Scientist: The target is a DUF669 domain-containing protein from Escherichia, with this sequence: MLFTSFSGSLVSRIPGAVQGARFIEFSGESDDGRKIQYLSVCVQKNDGTENKFGASIIHAMMGCTGIGQLTQHMVSVSKYVAPEFHGKKIGLVLQKVLTTNRKTGADGYQMEIRIPFIAETGQTLKEKAEGKKPETVANMVSTLKDKDNRRKNVNPNHTDDPGYWQYGSDSF

The starting design is a 65-residue minibinder: MKYYIFSKAFLKKALKYVKENGATTQDEIADTLEEFFKLKMGPNSSKVAFYFFLFEFFEEFGIDQ

In silico complex, binder last:
């Protein structure tokens, strides 16, 4: 199990839409010089509908950084940012997600944002609003397990019910 | 930004509703939670309040595979 928390400055990137899906990607540098990259939050699904959990995470991040609204700003051809996030200090609980490359079968992982928190205090938004001391982050870091997306693709074999999991082309 | 706080009791009622409706995927759970939220808060409920409700549900219970 590898799991980290991050506290530091953010930079955002919004890749051009592919097949309707839209994401906000984050990278950043912690106060102790560690770097993270490719923290992706899906805000629009492939079918063009809202990703509600992604939207909820973005709103929690806005709350933790004091951002009231976001804009989308083009910085080059097919490259956009949400500049309101840039330079903001935030805390993030990160979950390691184990993956399999569908074309090569190679094992890998990505980091996903589990929850944001307020960098200066260590509190989640709920803790701050309730006037509670910062406990949730430490508890989560100590108990959160790696998410294993490999087993969903591999163990049931390629003829498994495609409705579970992104389905799709299970032949990888 | 305005914070919206939901009690553990309210979140537990939402979990019960999700289980009773048989929602299992993230999309099903999110859609079921939106339905629950509108039933309890009214059809004109704040979208931002719903996002904080959903986030607090996720913080409290997690979303399994």
């Amino acid at each position: 199990m590898l799991f980290t928390s991050f506290s530091g400055s953010l930079v955002s990137r919004i890749p051009g839409a592919v097949q309707g899906a839209r994401f906000i990607e984050f990278s950043g540098e912690s106060d102790d010089g560690r770097k993270i990259q490719y923290l992706s939050v899906c805000v629009q699904k492939n079918d063009g509908t809202e990703n509600k959990f992604g939207a909820s995470i973005i709103h929690a991040m806005m709350g933790c950084t004091g951002i009231g609204q976001l804009t989308q700003h083009m910085v080059s051809v097919s490259k956009y940012v949400a500049p309101e996030f840039h330079g903001k200090k935030i805390g993030l609980v990160l979950q390691k997600v184990l993956t399999t490359n569908r074309k090569t079968g190679a094992d890998g992982y990505q980091m996903e944002i589990r929850i944001p928190f307020i960098a200066e205090t260590g509190q989640t938004l709920k803790e701050k609003a309730e006037g509670k001391k910062p406990e949730t982050v430490a508890n989560m870091v100590s108990t959160l397990k790696d998410k294993d997306n490999r087993r969903k693709n591999v163990n049931p074999n390629h003829t498994d019910d495609p409705g579970y999991w992104q389905y799709g082309s299970d032949s990888f | 930004m305005k914070y919206y706080i939901f009690s553990k009791a309210f979140l537990k009622k939402a979990l019960k509703y999700v289980k009773e409706n048989g929602a299992t995927t993230q999309d099903e759970i999110a859609d079921t939670l939106e339905e629950f939220f509108k039933l309890k808060m009214g059809p004109n409920s704040s979208k931002v309040a719903f996002y904080f409700f959903l986030f607090e549900f996720f913080e409290e219970f997690g979303i399994d595979q």

Where does it sit?

Colleague: It covers the target's helical stretch from K52 to M62, a strand around R114 and I115, and a helical patch around K126. The binder engages these through its N-terminal loop, its second and third helices, and its tail. All structures and binding effects here are computed predictions, not experimental results.

Scientist: What does V48S/L54R/I63T do to the binder?

Colleague: It scores far below the starting design, with no reliable placement on the target. Binder V48 originally rests against target H59, L54 against K52, F53 and S56, and I63 against F53. All three nonpolar side chains become polar, and arginine may be repelled by K52, but their effects can't be separated.

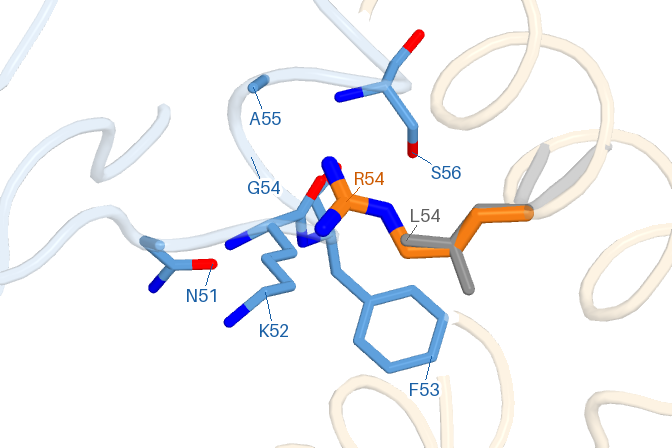
L54R overlaid on the earlier pose near target K52, F53 and S56, with the old side chain gray, the new one orange and target residues blue. Throughout, dashed lines are the polar contacts of just the one model drawn; the text goes by what most predictions agree on, which may be fewer bonds.

Scientist: And Y3Q/A30Y/K47N?

Colleague: It ranks far worse, and its position is uncertain. The binder gives up the loop aromatic lying on target L125 and A129, and the lysine paired with target E50. Tyrosine may also crowd the spot where binder A30 meets target K52 and F53.

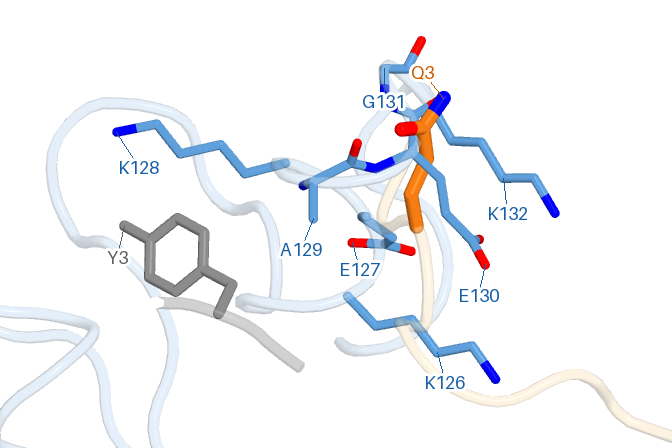
Y3Q overlaid on the earlier pose near target K126, A129 and E130.

Scientist: How does I5V/I63L fare?

Colleague: It ranks better and becomes the parent. In the binder's opening loop, the shorter valine keeps contact with target K126 and E130 but no longer reaches A129. In the tail, leucine meets target F53 as isoleucine does. Both positions stay hydrophobic, and the contacts don't explain the gain.

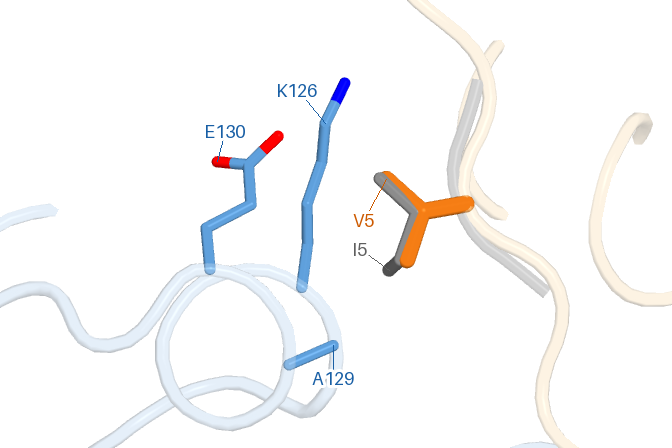
I5V beside target K126, A129 and E130.

Scientist: What about L11Y/F50R?

Colleague: The calculation strongly disfavors it and finds no dependable pose. Binder L11, in the first helix, only grazes target K126, while F50, in the third, lies against target K52. Arginine there would put like charges together, though the larger tyrosine could also disturb the fold.

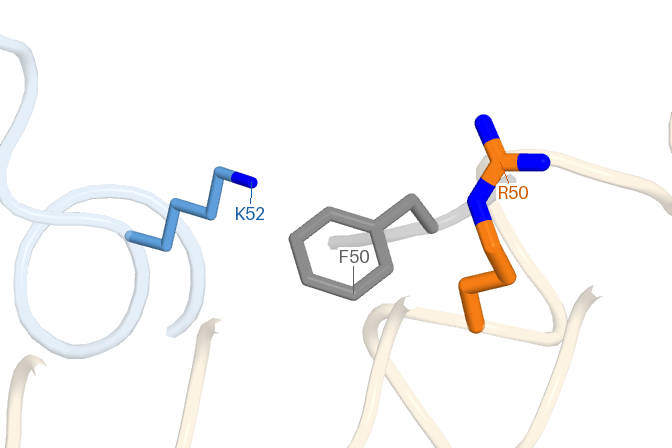
F50R beside target K52.

Scientist: And Q26P/V48T/F55H?

Colleague: It scores above the parent and replaces it. Binder H55 keeps the phenylalanine's contacts with target A60, I115 and P116, but loses I57. P26 only brushes target F53, which glutamine contacts more fully, and T48 loses valine's faint touch on target H59. The contacts alone don't account for the improvement. Proline might steady the start of the second helix, but no substitution can take individual credit.

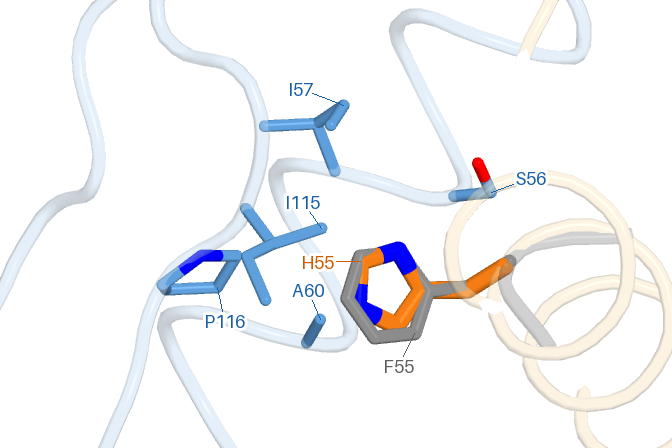
F55H among target S56, I57, A60, I115 and P116.

Scientist: What does F52W do?

Colleague: It ranks about level, so the parent stays. Either ring on the binder's third helix leans on target L125. The pose shifts with tryptophan, so the extra bulk seems to be accommodated without benefit.

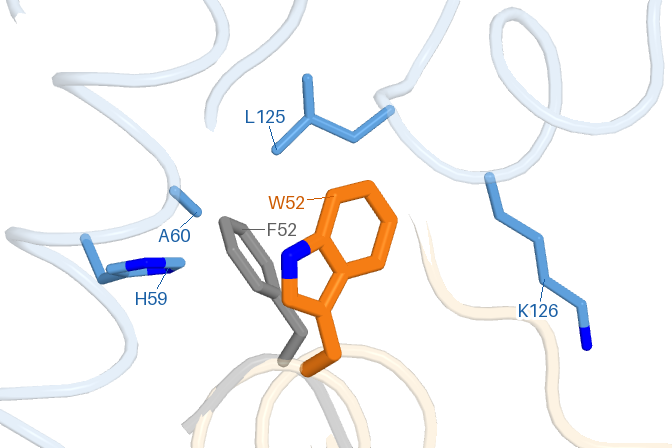
F52W near target H59, A60, L125 and K126.

Scientist: How about L54V/E56M?

Colleague: It is predicted to bind much more weakly, with no convincing arrangement. Valine is shorter and less suited to a helix than binder L54, so it may fit poorly against target K52, F53 and S56. Methionine also removes the negative charge that binder E56 holds beside target K126.

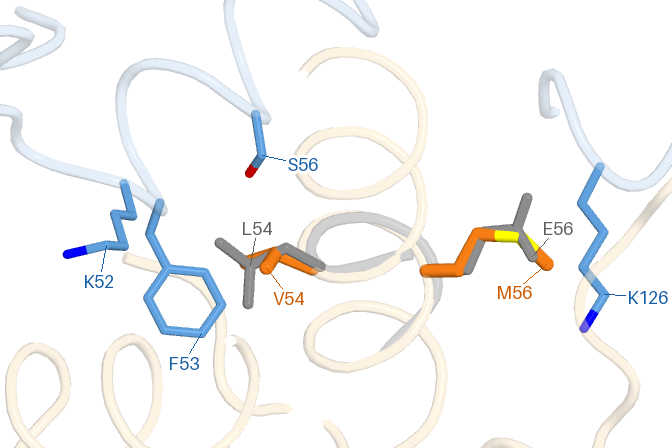
L54V/E56M overlaid on the earlier pose near target K52, F53, S56 and K126.

Scientist: And K47R?

Colleague: It is predicted to boost binding and is carried forward. In the parent, this third-helix lysine hardly reaches target E50, whereas arginine forms a salt bridge with it. The longer reach and broad charged tip probably make that pairing easier, and here the gain belongs to a single substitution.

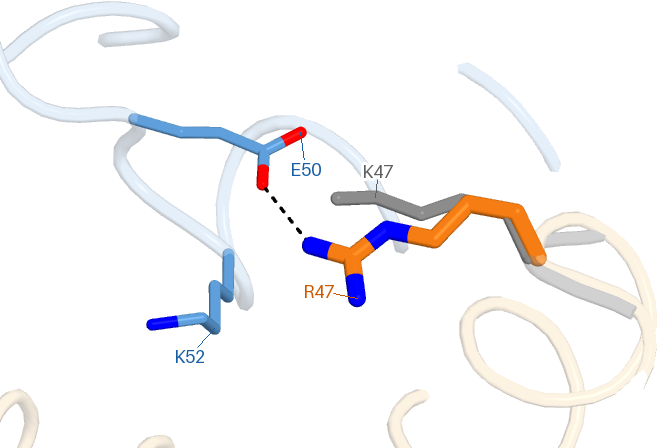
K47R near target E50 and K52.

Scientist: What happens with A30S/A49P?

Colleague: It ranks worse. Binder S30 still touches target K52 and F53, and position 49 has no lasting contact either way. Proline may strain the third helix, or the serine hydroxyl may suit that surface less well than alanine's methyl.

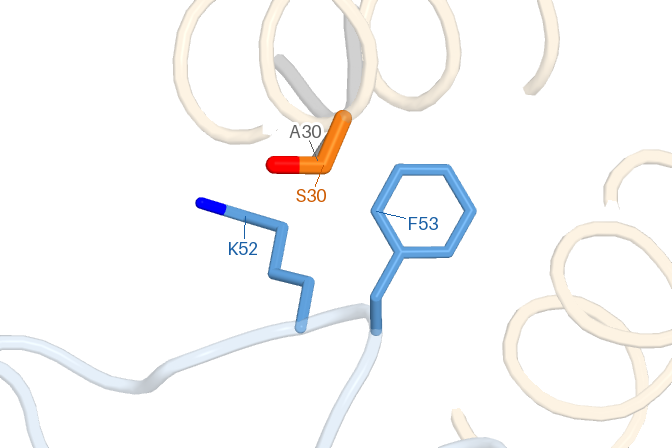
A30S beside target K52 and F53.

Scientist: And Q65N?

Colleague: It scores below the parent. Neither amide at the binder's C-terminus holds a persistent target contact. Elsewhere, binder I29 loses touch with target F53, which suggests an indirect effect, though the link is unclear.

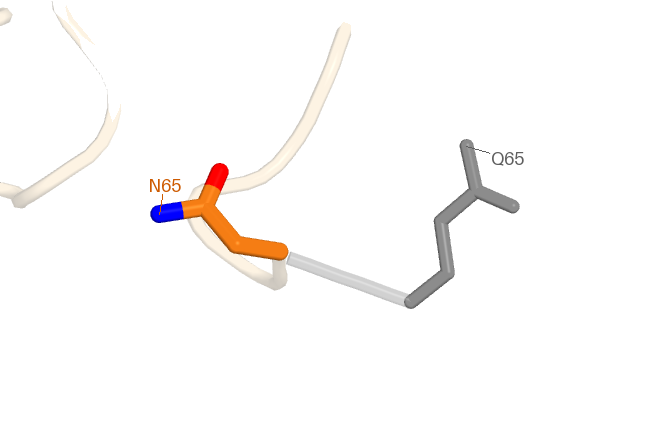
Q65N with the old binder overlaid on the new pose, and no target residue close enough to draw.

Scientist: What about F6Y/A30S/F37Y?

Colleague: It ranks far below the parent and can't be placed reliably. Each substitution adds a hydroxyl to the binder. In the parent, F6 makes a backbone hydrogen bond with target K126, A30 sits against target K52 and F53, and F37 has no consistent target contact. Tyrosine could keep that backbone bond, so the trouble may lie in how the side chains fit.

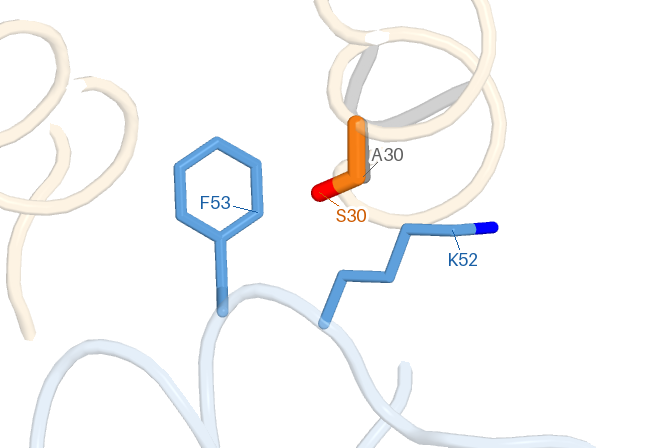
A30S overlaid on the earlier pose beside target K52 and F53.

Scientist: And just F6Y/A30S?

Colleague: That too is strongly disfavored, with no settled pose, so the drop doesn't require F37Y. Since A30S/A49P retains a pose, suspicion falls on F6Y or the pairing. The added hydroxyl might displace the binder loop beside target K126.

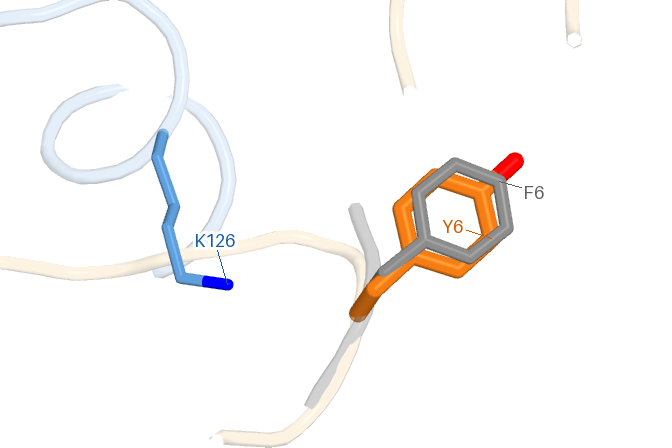
F6Y overlaid on the earlier pose beside target K126.

Scientist: How does Y4P/A30S compare?

Colleague: It is predicted to diminish binding. Binder position 4 has no regular target contact before or after, though proline could reshape the loop. S30 keeps target K52 but loses F53, while binder F52 gains target H59. Every A30S mutant ranks worse, which hints that alanine is preferred, but the substitution never appears alone.

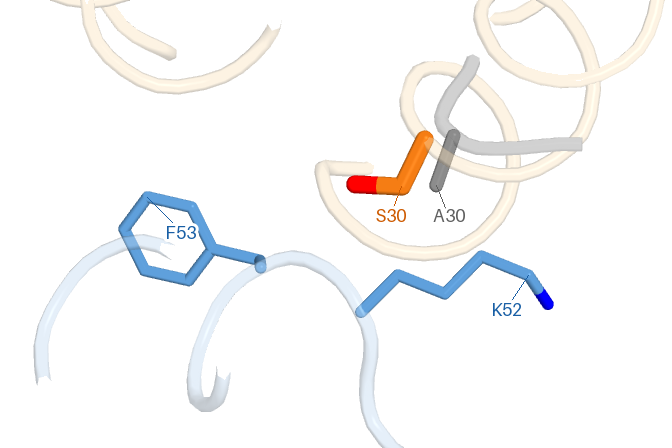
A30S near target K52 and F53.

Scientist: What does R47L/E59Q/D64L do?

Colleague: It scores far below the parent. Leucine at binder 47 forfeits the salt bridge with target E50. Binder E59 contacts target I115, T124 and T136 and hydrogen-bonds to T124, whereas glutamine keeps only I115 and adds a backbone hydrogen bond with R114. L64 loses the aspartate's light touch on target K147.

The pose also moves: binder F52 picks up target H59, but V5 leaves target E130 and E56 leaves target K126. Removing these charges plausibly loosens the fit across the site.

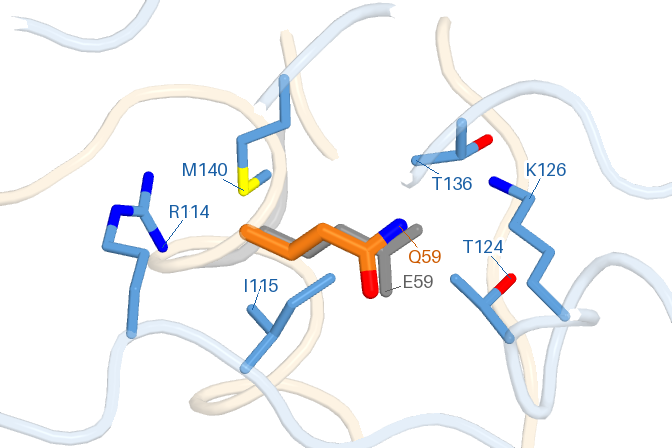
E59Q near target R114, I115, T124 and T136.

Scientist: And K19T/D31E/E59D?

Colleague: The calculation ranks it far worse and yields no trustworthy pose. Binder K19 has no stable target contact to lose. The acids keep their charge but change length, so E31 might misalign the salt bridge with target K52, and D59 might fall short of target T124. Geometry may matter as much as charge.

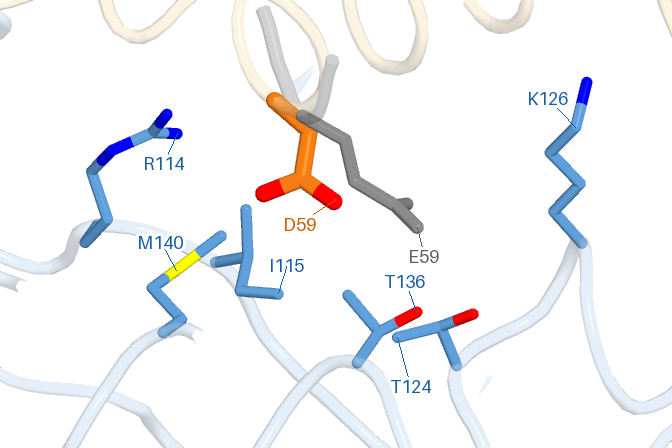
E59D overlaid on the earlier pose near target I115, T124 and T136.

Scientist: What about V5I/P26Q/L63I?

Colleague: It is predicted to bind far more weakly, and its placement is unresolved. In the parent, binder V5 meets target K126 and E130, P26 skims target F53, and L63 touches target F53 and Y167. These substitutions restore starting residues, yet the starting design does have a pose. Their effect apparently depends on the other changes, and the contacts don't show why.

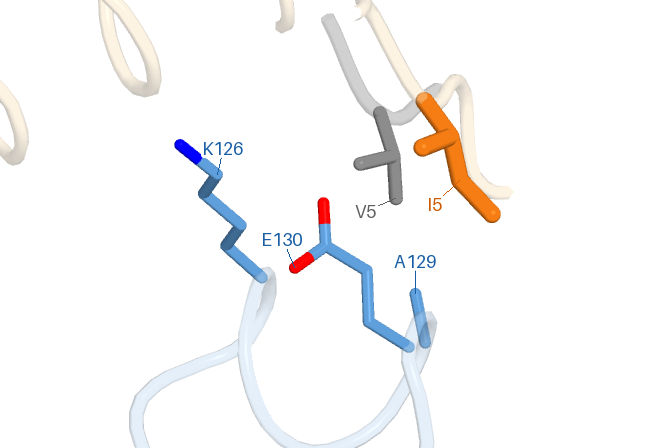
V5I near target K126, A129 and E130.

Scientist: And F6Y/L54V?

Colleague: It ranks much worse, again without a credible pose. It alters both the binder residue whose backbone bonds to target K126 and the leucine lying across target K52, F53 and S56. Each substitution also appears in other strongly disfavored mutants, so both are suspect, though neither is isolated.

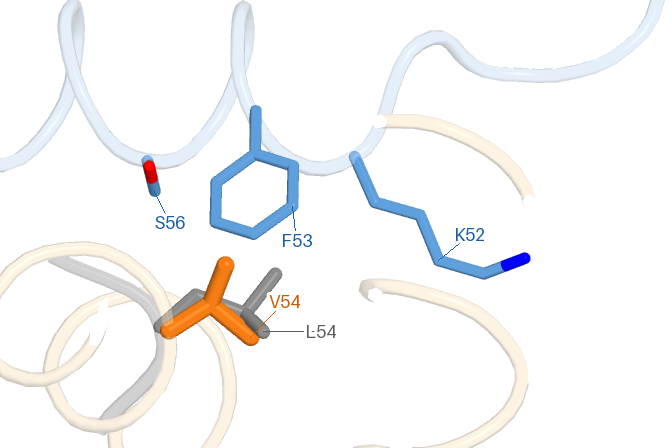
L54V overlaid on the earlier pose near target K52, F53 and S56.

Scientist: How does D31Y/F58W fare?

Colleague: It is heavily disfavored, and no clear binding arrangement emerges. Tyrosine removes binder D31's salt bridge with target K52. Binder F58 nestles among target F53, I57, R114 and Y167, with a backbone hydrogen bond to R114, and tryptophan may be too large there.

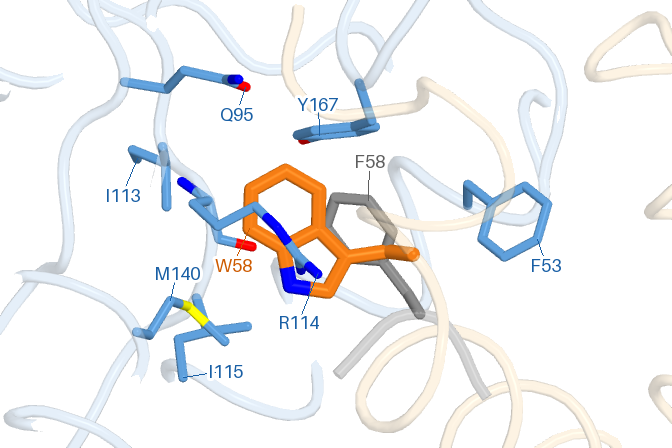
F58W overlaid on the earlier pose near target F53, R114 and Y167.

Scientist: Which design ranks best overall?

Colleague: The one carrying I5V/Q26P/K47R/V48T/F55H/I63L. It ranks far better than the start and has a confidently predicted interface: MKYYVFSKAFLKKALKYVKENGATTPDEIADTLEEFFKLKMGPNSSRTAFYFFLHEFFEEFGLDQ

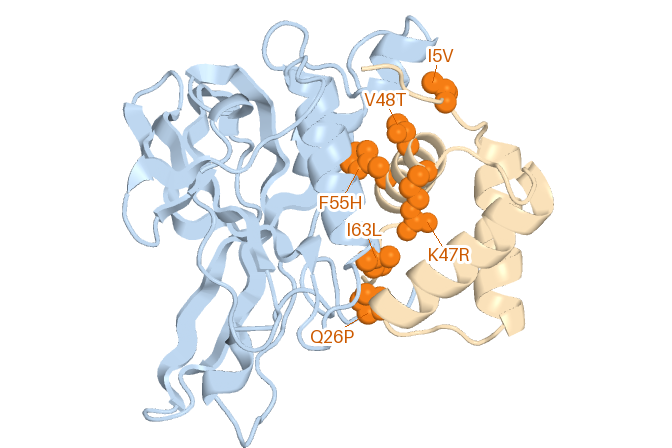
The final complex, with the target pale blue, the binder pale orange and side chains that differ from the start as orange spheres.

Scientist: So what does this target want from a binder?

Colleague: The predictions favor a nonpolar cluster around target F53, supplied by binder I29, A30, L54, F58 and L63. Along the third helix, F50 meets target K52, Y51 spans target E50 to H59, and H55 covers target A60, I115 and P116. Binder Y3, V5, F6 and F52 engage the patch from target L125 to E130, with either phenylalanine or tryptophan tolerated at 52.

Around these contacts, the favored design matches charges: binder D27 with target K45, D31 and E34 with K52, E56 with K126, and R47 with E50, the most directly supported gain. Binder E59 adds a hydrogen bond to target T124.

The predictions argue against positive charge facing target K52, removing or resizing the paired acids, adding hydroxyls at binder 6 or 30, shortening L54 and enlarging F58. Those cautions come from combined substitutions, so each is tentative. Even shortening binder Q65, which has no lasting target contact, is disfavored.